# Nanobody substitutions against a hemerythrin-like domain

The target is a hemerythrin-like domain-containing protein from Bacteroidota.

Target sequence: MENQTYNIATLHKEIVEWKELVLLVRDEIAIFEHQLGELLSSPQEMDVMQFAQHFESQFIRHKEVSDELFHDLKIADHNLKVILERNPEMESVEGLDHEELRDRVQTYEKLFNELKGNYRHFLAAALS

Starting nanobody, numbered sequentially rather than by an antibody scheme: EVQLVESGGGLVQAGGSLRLSCVASGITGDWHLVAWYRQPPGNERDWVATIFLDARKYADSVKGRFTVSRDNAKNTLYLQMNSLEPEDTATYYCWDVARKIWGQGTLVTVSS

Predicted complex (target, then binder):
């Protein structure tokens, strides 16, 4: 199905949920950065230090991706509101852009869960 | 009980290559954060390389010459050493970071 018709209330609900997901991911990254700062407040050997720095860089990069995605979600939400303002009785719209955004959010969540799992394994090993 | 056993050391001429192995036995959980260290004669142990999952980090003195890798099916960590220099002469040790376990070491001697 290349051109799907979407219920507008469903689209809005998904966009709100995706914005909330990005904010939650940002909050989790902040927690991980704090934990990593606590680890590095003590002297660490090079074997641990090199990977601690690796995760710091990955968190910075992932926050950048989070901010880009959140911005695009805000734009999508705004565009939907404009459509509703101009057509207040409209219940459905067509568009491939929402599917592409859904795929992007799903990939974003998958990549974050992988980073999170790798980080937790590292932290457990370093604190042992 | 977890044990780490290094092998593959020996005498090699400068410019040569060696491949070291570290076989882990008795692993009952994750074996993801593992490092190579070396101790030159009469000196302290120096960090060489660390592997964590698929990511690898190296000491500056060995970057571009040494490669660390892992065979999960065999619970074996490798160190491929190319372009060996006399300064690489040392006993090489495998180190499990989480479990705080050293191997017995394998001697590498690089002659001029």
């Amino acid at each position: 199905m290349e051109n799907q018709t979407y219920n507008i209330a469903t689209l809005h609900k998904e966009i709100v949920e995706w914005k909330e997901l990005v904010l939650l991911v940002r909050d989790e990254i902040a927690i991980f950065e704090h934990q990593l700062g606590e680890l590095l407040s003590s002297p660490q050997e090079m074997d641990v230090m090199q990977f601690a720095q690796h995760f710091e860089s990955q968190f910075i990069r992932h926050k950048e991706v989070s901010d880009e995605l959140f911005h695009d979600l805000k734009i999508a939400d705004h565009n939907l509101k404009v459509i509703l303002e101009r057509n207040p009785e409209m219940e459905s719209v067509e568009g491939l852009d929402h599917e592409e955004l859904r795929d992007r959010v799903q990939t974003y969540e998958k990549l974050f869960n992988e980073l999170k799992g790798n980080y937790r394994h590292f932290l457990a090993a370093a604190l042992s | 009980e977890v044990q780490l056993v290094e092998s593959g050391g020996g005498l090699v001429q400068a410019g040569g290559s060696l491949r070291l192995s570290c076989v882990a036995s008795g692993i009952t959980g994750d074996w993801h954060l593992v490092a190579w260290y070396r101790q030159p004669p009469g000196n302290e142990r120096d960090w060489v390389a660390t592997i964590f999952l698929d990511a690898r980090k190296y000491a500056d003195s060995v970057k571009g010459r040494f490669t660390v890798s892992r065979d999960n099916a065999k619970n074996t960590l490798y160190l491929q050493m190319n372009s060996l220099e006399p300064e690489d002469t040392a006993t090489y040790y495998c180190w499990d970071v989480a479990r705080k376990i050293w191997g017995q070491g394998t001697l590498v001697t690089v002659s001029s």

Every structure and outcome here comes from computation, and no affinity has been measured.

## Around the target's Asp47 and Phe51

The first mutant is A35K/T50V. In the binder, Ala35 of CDR1 grazes the target's Asp47, while Thr50 of CDR2 packs against Asp47 and Phe51. The model estimates that the pair diminishes binding, and it finds no reliable pose. Lysine could complement the acid but may not fit an alanine's space, and valine removes a hydroxyl beside a charge. The starting design remains the running best.

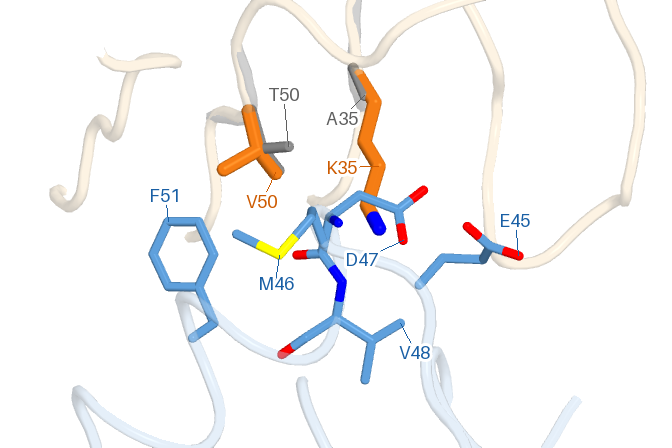
A35K/T50V overlaid on the earlier pose near Asp47 and Phe51, with old side chains gray, new ones orange and target residues blue. Dashes in these pictures mark polar contacts in a single prediction; the text counts only contacts that most of the models share.

K57Y/W95F changes the binder's Lys57, which lies against the target's Gln50 and Phe51, and Trp95 of CDR3, which hydrogen-bonds to Asp47. Predicted affinity goes down, and the docking is uncertain. Phenylalanine lacks the indole NH needed for that bond, although the tyrosine may share the blame.

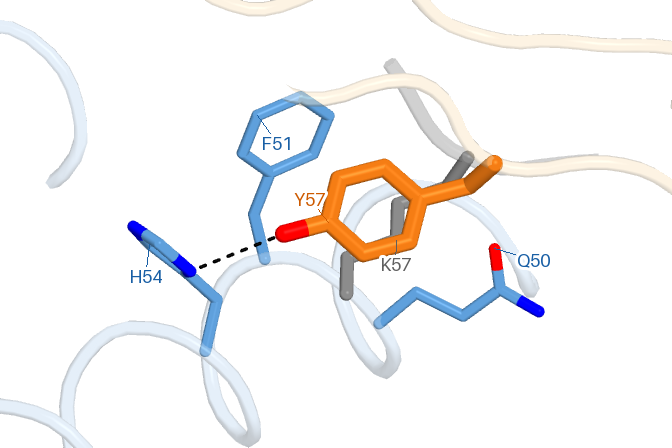
K57Y beside the target's Gln50, Phe51 and His54.

I51T alters a binder isoleucine that only brushes the target's Phe51. With this substitution, affinity is expected to fall, and no dependable pose emerges. So faint a contact explains little; the isoleucine may instead support CDR2 from within.

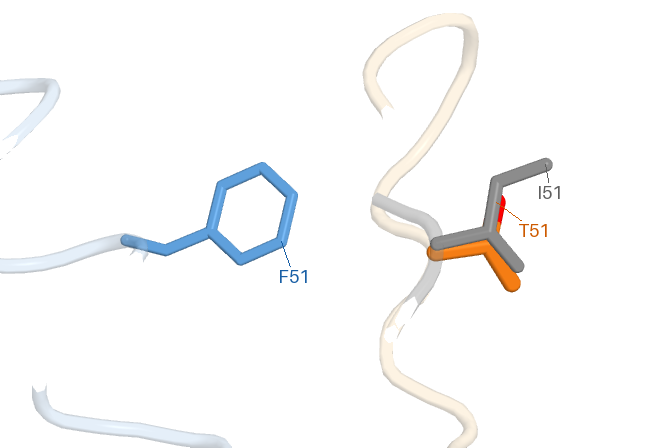
I51T near the target's Phe51.

D30E/T50Q lengthens the binder's Asp30, which scarcely reaches the target's His121, and Thr50, which rests on Asp47 and Phe51. In the model, the pair renders the binder less sticky and leaves its placement unresolved. Threonine may suit this site by being both compact and polar, but neither of its replacements so far is tested alone.

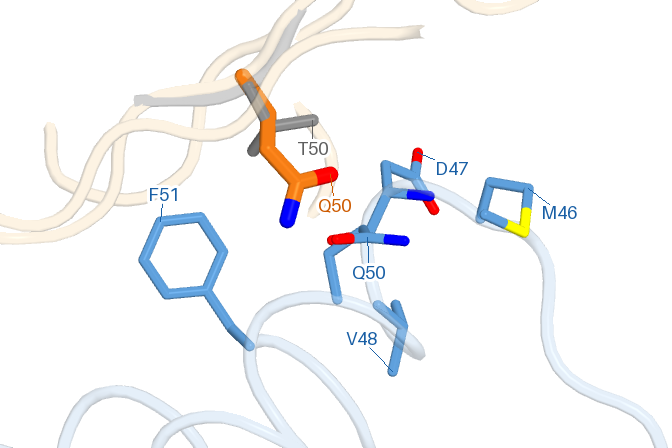
T50Q overlaid on the earlier pose, near the target's Asp47, Gln50 and Phe51.

## The aromatic patch and its borders

A35N/F52W combines a substitution at the edge of the target's Asp47 with one at the binder's Phe52, which contacts the target's Phe51, Phe55, Asn118, His121 and Phe122. This mutant is predicted to bind worse, with no trustworthy pose. Tryptophan may crowd the surrounding rings, or asparagine may fit poorly at position 35.

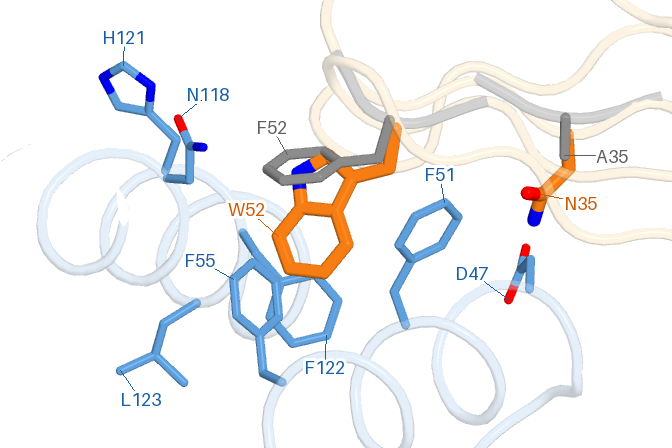
A35N/F52W overlaid on the earlier pose, with the target's Asp47, Phe51, Phe55 and Phe122.

F52L replaces the same ring, amid the same target residues, with a branched aliphatic side chain. Against the running best, it wins on predicted affinity and is carried forward. Leu52 gives up Asn118 but keeps the other contacts, while the binder's His32 and Leu53 now pack on the target's His121. A smaller hydrophobe probably lets the neighboring residues settle closer.

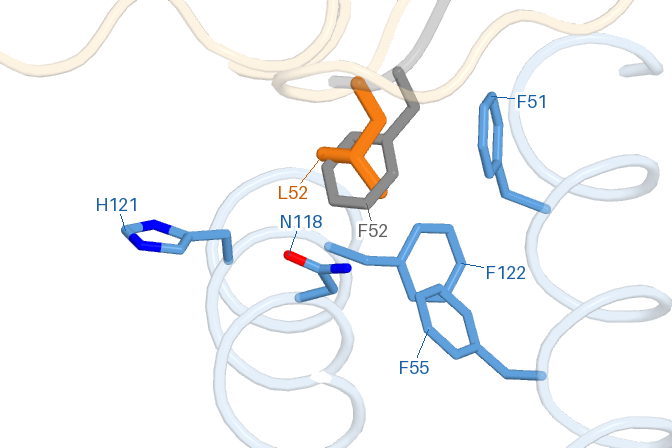
F52L among the target's Phe51, Phe55, Asn118, His121 and Phe122.

R56K/A98V changes the binder's Arg56, marginally in touch with the target's Phe51, and Ala98, which sits on Ala125. The model estimates a sharp loss of binding and cannot place the mutant with confidence. Valine may be too bulky against the target helix, though the lysine's effect cannot be separated.

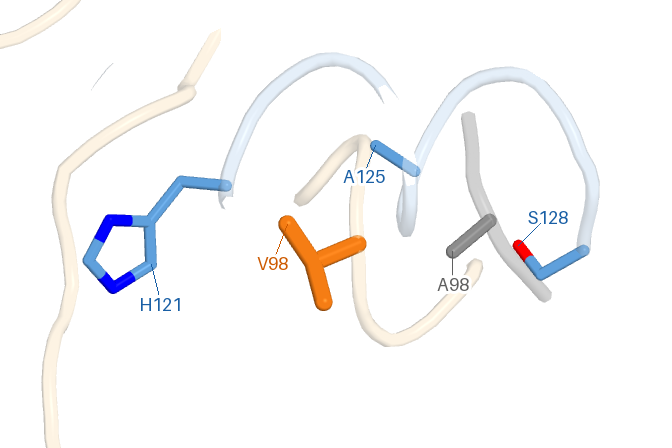
A98V near the target's His121, Ala125 and Ser128.

L33V shortens the binder's Leu33, which now packs on the target's Phe51, Phe122 and Ala125. Computed affinity drops steeply, and no convincing pose remains. Valine branches close to the backbone and probably cannot reach far enough into this hydrophobic surface.

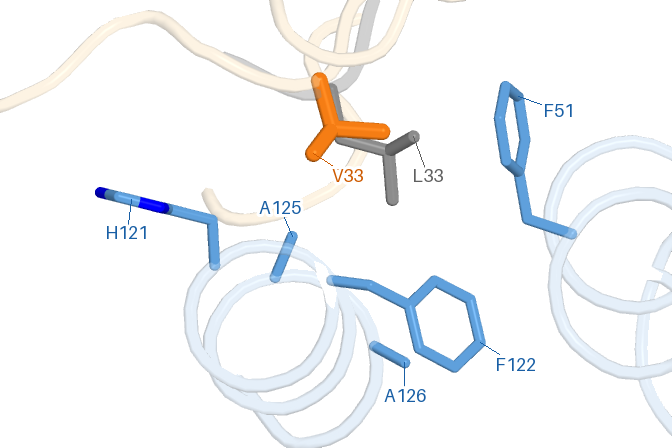
L33V facing the target's Phe51, Phe122 and Ala125.

H32V/L33M changes that leucine again, together with the binder's His32, which leans on the target's His121. Should the binder carry both, its affinity is expected to rise, so this mutant becomes the running best. Val32 retains His121 and Met33 packs on Phe122 and Ala125, although its Phe51 contact lapses, as does the hydrogen bond from the binder's Lys100 to the backbone of the target's Ser128. The contacts do not explain the gain. Flexible methionine may supply the reach that valine lacks at position 33, but the credit belongs to the pair.

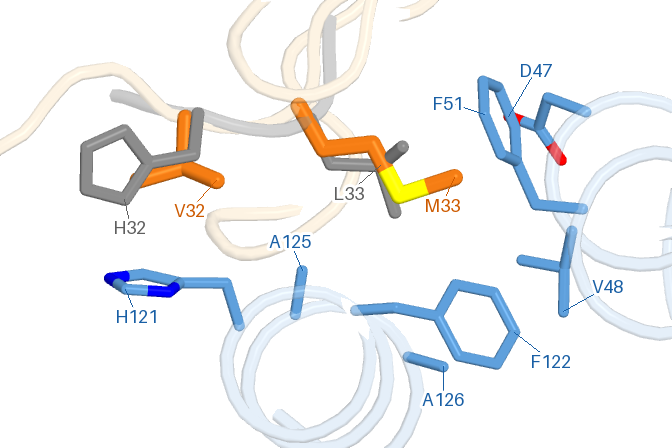
H32V/L33M beside the target's Phe51, His121, Phe122 and Ala125.

L52A trims the binder's Leu52, here in contact with the target's Phe51, Phe55 and Phe122. The substitution makes the modelled binder far less sticky, with no settled pose. A lone methyl group would leave a gap among the rings, suggesting a limit to how small this residue can be.

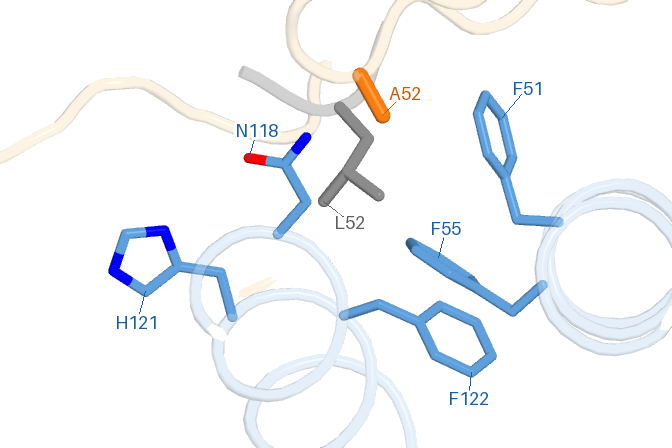
L52A among the target's Phe51, Phe55 and Phe122.

A35F/A98P replaces two binder alanines, the first just touching the target's Asp47 and the second packed on Ala125. The mutant is predicted to bind much worse, and its orientation is uncertain. A ring at position 35 may clash, and proline may distort CDR3.

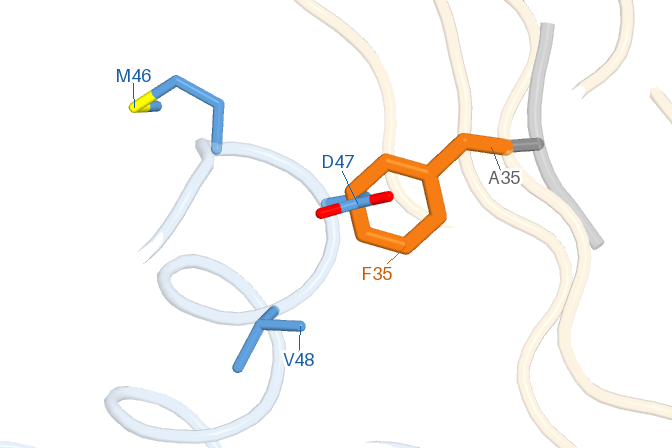
A35F overlaid on the earlier pose, near the target's Met46, Asp47 and Val48.

L52Y returns an aromatic ring to the position facing the target's Phe51, Phe55 and Phe122. Against the running best, it loses heavily on predicted affinity and yields no credible pose. Tyrosine probably adds excess bulk and buries a hydroxyl among nonpolar groups. With the alanine and phenylalanine results, this points to a medium-sized hydrophobe.

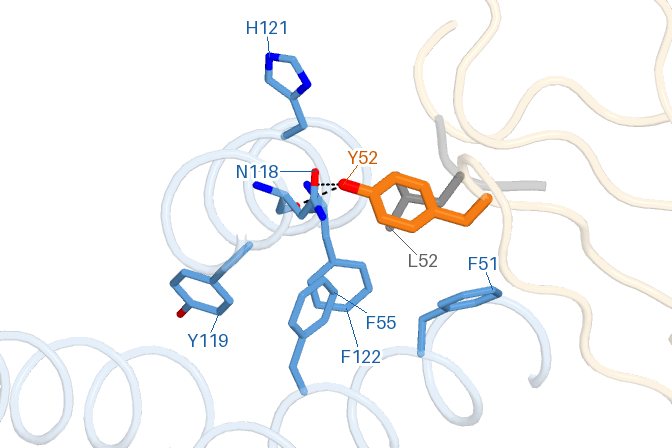
L52Y near the target's Phe51, Phe55, Tyr119 and Phe122.

## The CDR loops along the target helices

A55L/R56T changes the binder's Ala55, which packs on the target's Phe51, and Arg56, which only skims it. The model estimates that the pair boosts binding greatly, and it becomes the running best. Leu55 bridges the target's Phe51 and Asn118, the binder's Leu52 regains His121, and Thr56 stays peripheral. Leucine plausibly fills space that alanine leaves empty, although removing the arginine may also help.

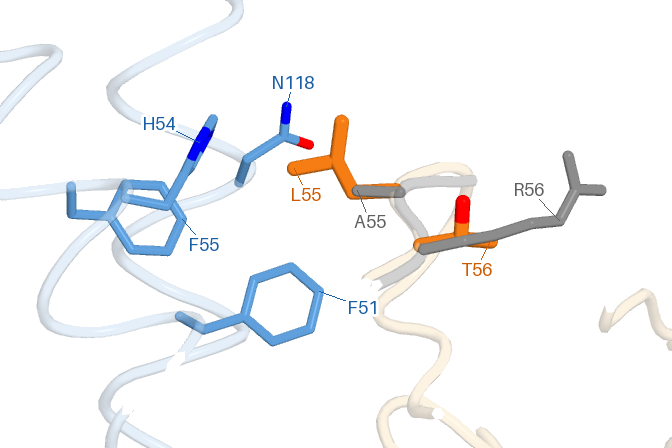
A55L/R56T beside the target's Phe51, His54, Phe55 and Asn118.

T50W/W95K alters two binder residues at the target's Asp47: Thr50, which also packs on Phe51, and the hydrogen-bond donor Trp95. Predicted affinity is far lower, and the complex has no reliable arrangement. Lysine might pair with the acid, but it cannot reproduce a rigid indole, and tryptophan may overfill position 50.

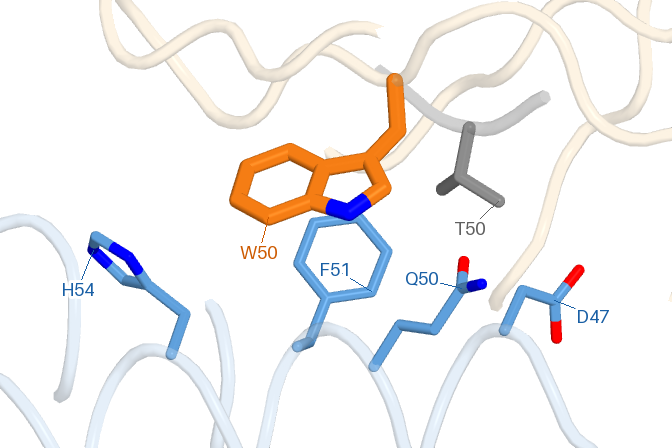
T50W near the target's Asp47, Gln50, Phe51 and His54.

L53P replaces a binder leucine that lies across the target's Asn118 and His121. With proline here, affinity is expected to fall. Pro53 hardly reaches His121, and the binder's Leu52 and Leu55 lose the target's Phe55 and Asn118, respectively. The hydrogen bond to Asp47 passes from Trp95 to Thr50. New contacts from Leu55 to the target's His54 and from the binder's Val97 to Ala125 apparently cannot compensate for what looks like a shifted CDR2.

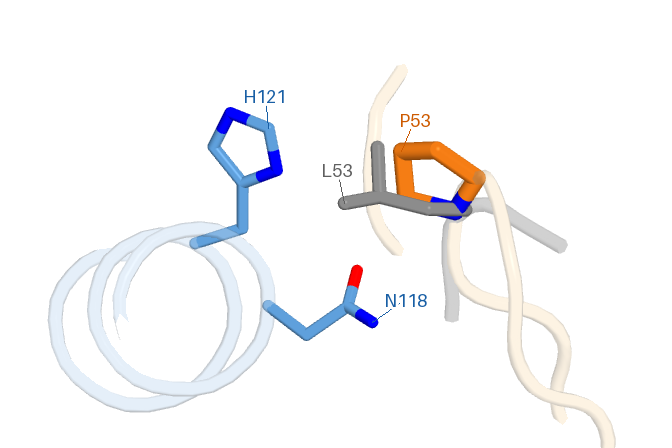
L53P beside the target's Asn118 and His121.

L55M/V97L changes the binder's Leu55, on the target's Phe51 and Asn118, and Val97, which lightly touches Asp47, Val48 and Ala125. In the model, the pair renders the binder much less sticky. Met55 keeps the same partners, Leu97 packs on Val48 and Ala125, and the binder's Met33 reaches Asp47. However, the binder's Tyr37 no longer packs on that aspartate, and Thr50 again replaces Trp95 as its hydrogen-bond partner. Extra bulk at position 97 may disturb this site, though the methionine could contribute.

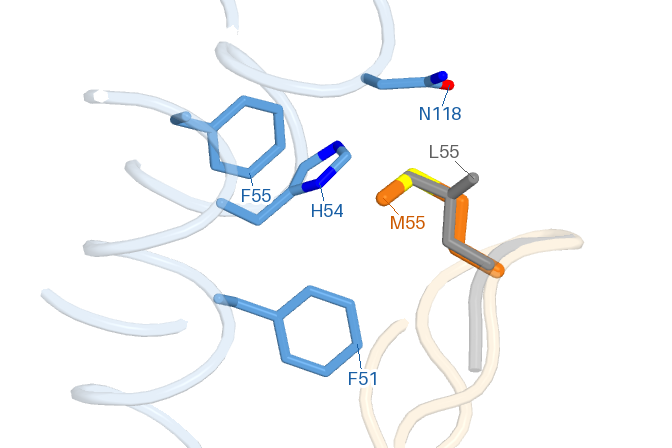
L55M near the target's Phe51, His54, Phe55 and Asn118.

V32R/A98V enlarges the binder's Val32, on the target's His121, and Ala98, on Ala125. This mutant is predicted to bind far worse. Both contacts persist, Arg32 adds a hydrogen bond to His121, and Val98 makes a backbone hydrogen bond with the target's Ser128, but the binder's Met33 loses the Phe51 contact it had recovered. These changes hardly account for so large a drop, but they show that added hydrogen bonds need not improve a design.

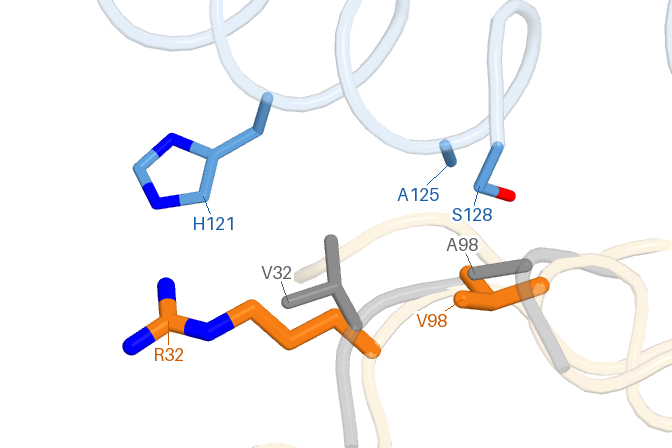
V32R/A98V beside the target's His121, Ala125 and Ser128.

## The complete interface

The overall best design carries H32V/L33M/F52L/A55L/R56T. Its predicted binding is far better than that of the starting nanobody, and the modelled interface is moderately confident.

Final sequence: EVQLVESGGGLVQAGGSLRLSCVASGITGDWVMVAWYRQPPGNERDWVATILLDLTKYADSVKGRFTVSRDNAKNTLYLQMNSLEPEDTATYYCWDVARKIWGQGTLVTVSS

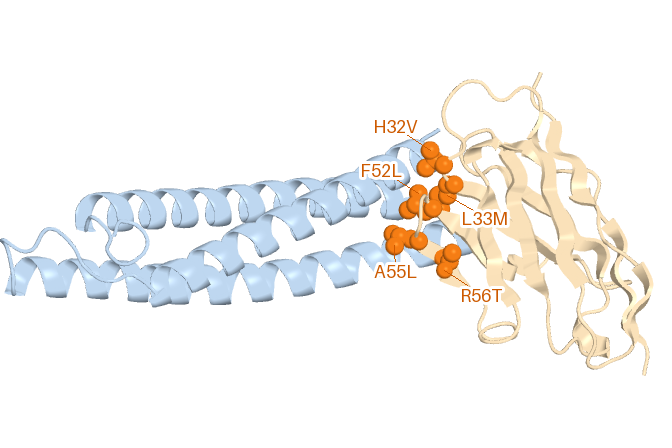
The final complex, with the target pale blue, the binder pale orange and the substituted side chains as orange spheres.

## What the target wants from a binder

The predictions favor aliphatic side chains against the target's Phe51, Phe55, His121 and Phe122. The clearest case is binder position 52, where leucine outperforms phenylalanine, alanine and tyrosine. Position 33 appears to need the reach of leucine or methionine, and position 53 prefers leucine to proline. Val32 and Leu55 extend this nonpolar surface, although each arrives with a second substitution.

At the target's Asp47, the favored design keeps hydrogen bonds from the binder's Tyr37 and Trp95, with compact Thr50 alongside. Every mutant that replaces Trp95 or loses its bond fares worse, though always with other changes. The binder's Trp47 covers the target's Met46, Asp47 and Gln50, Lys57 lies along Gln50, Phe51 and His54, and Lys100 bonds to the Ser128 backbone. Tyr37, Trp47 and Lys100 are never varied, so their importance is inferred from contacts.

The predictions disfavor valine at binder position 33, threonine at 51, proline at 53, and very small or aromatic residues at 52. More tentatively, since the evidence comes from double mutants, they favor keeping Ala35, Thr50, Val97 and Ala98 small.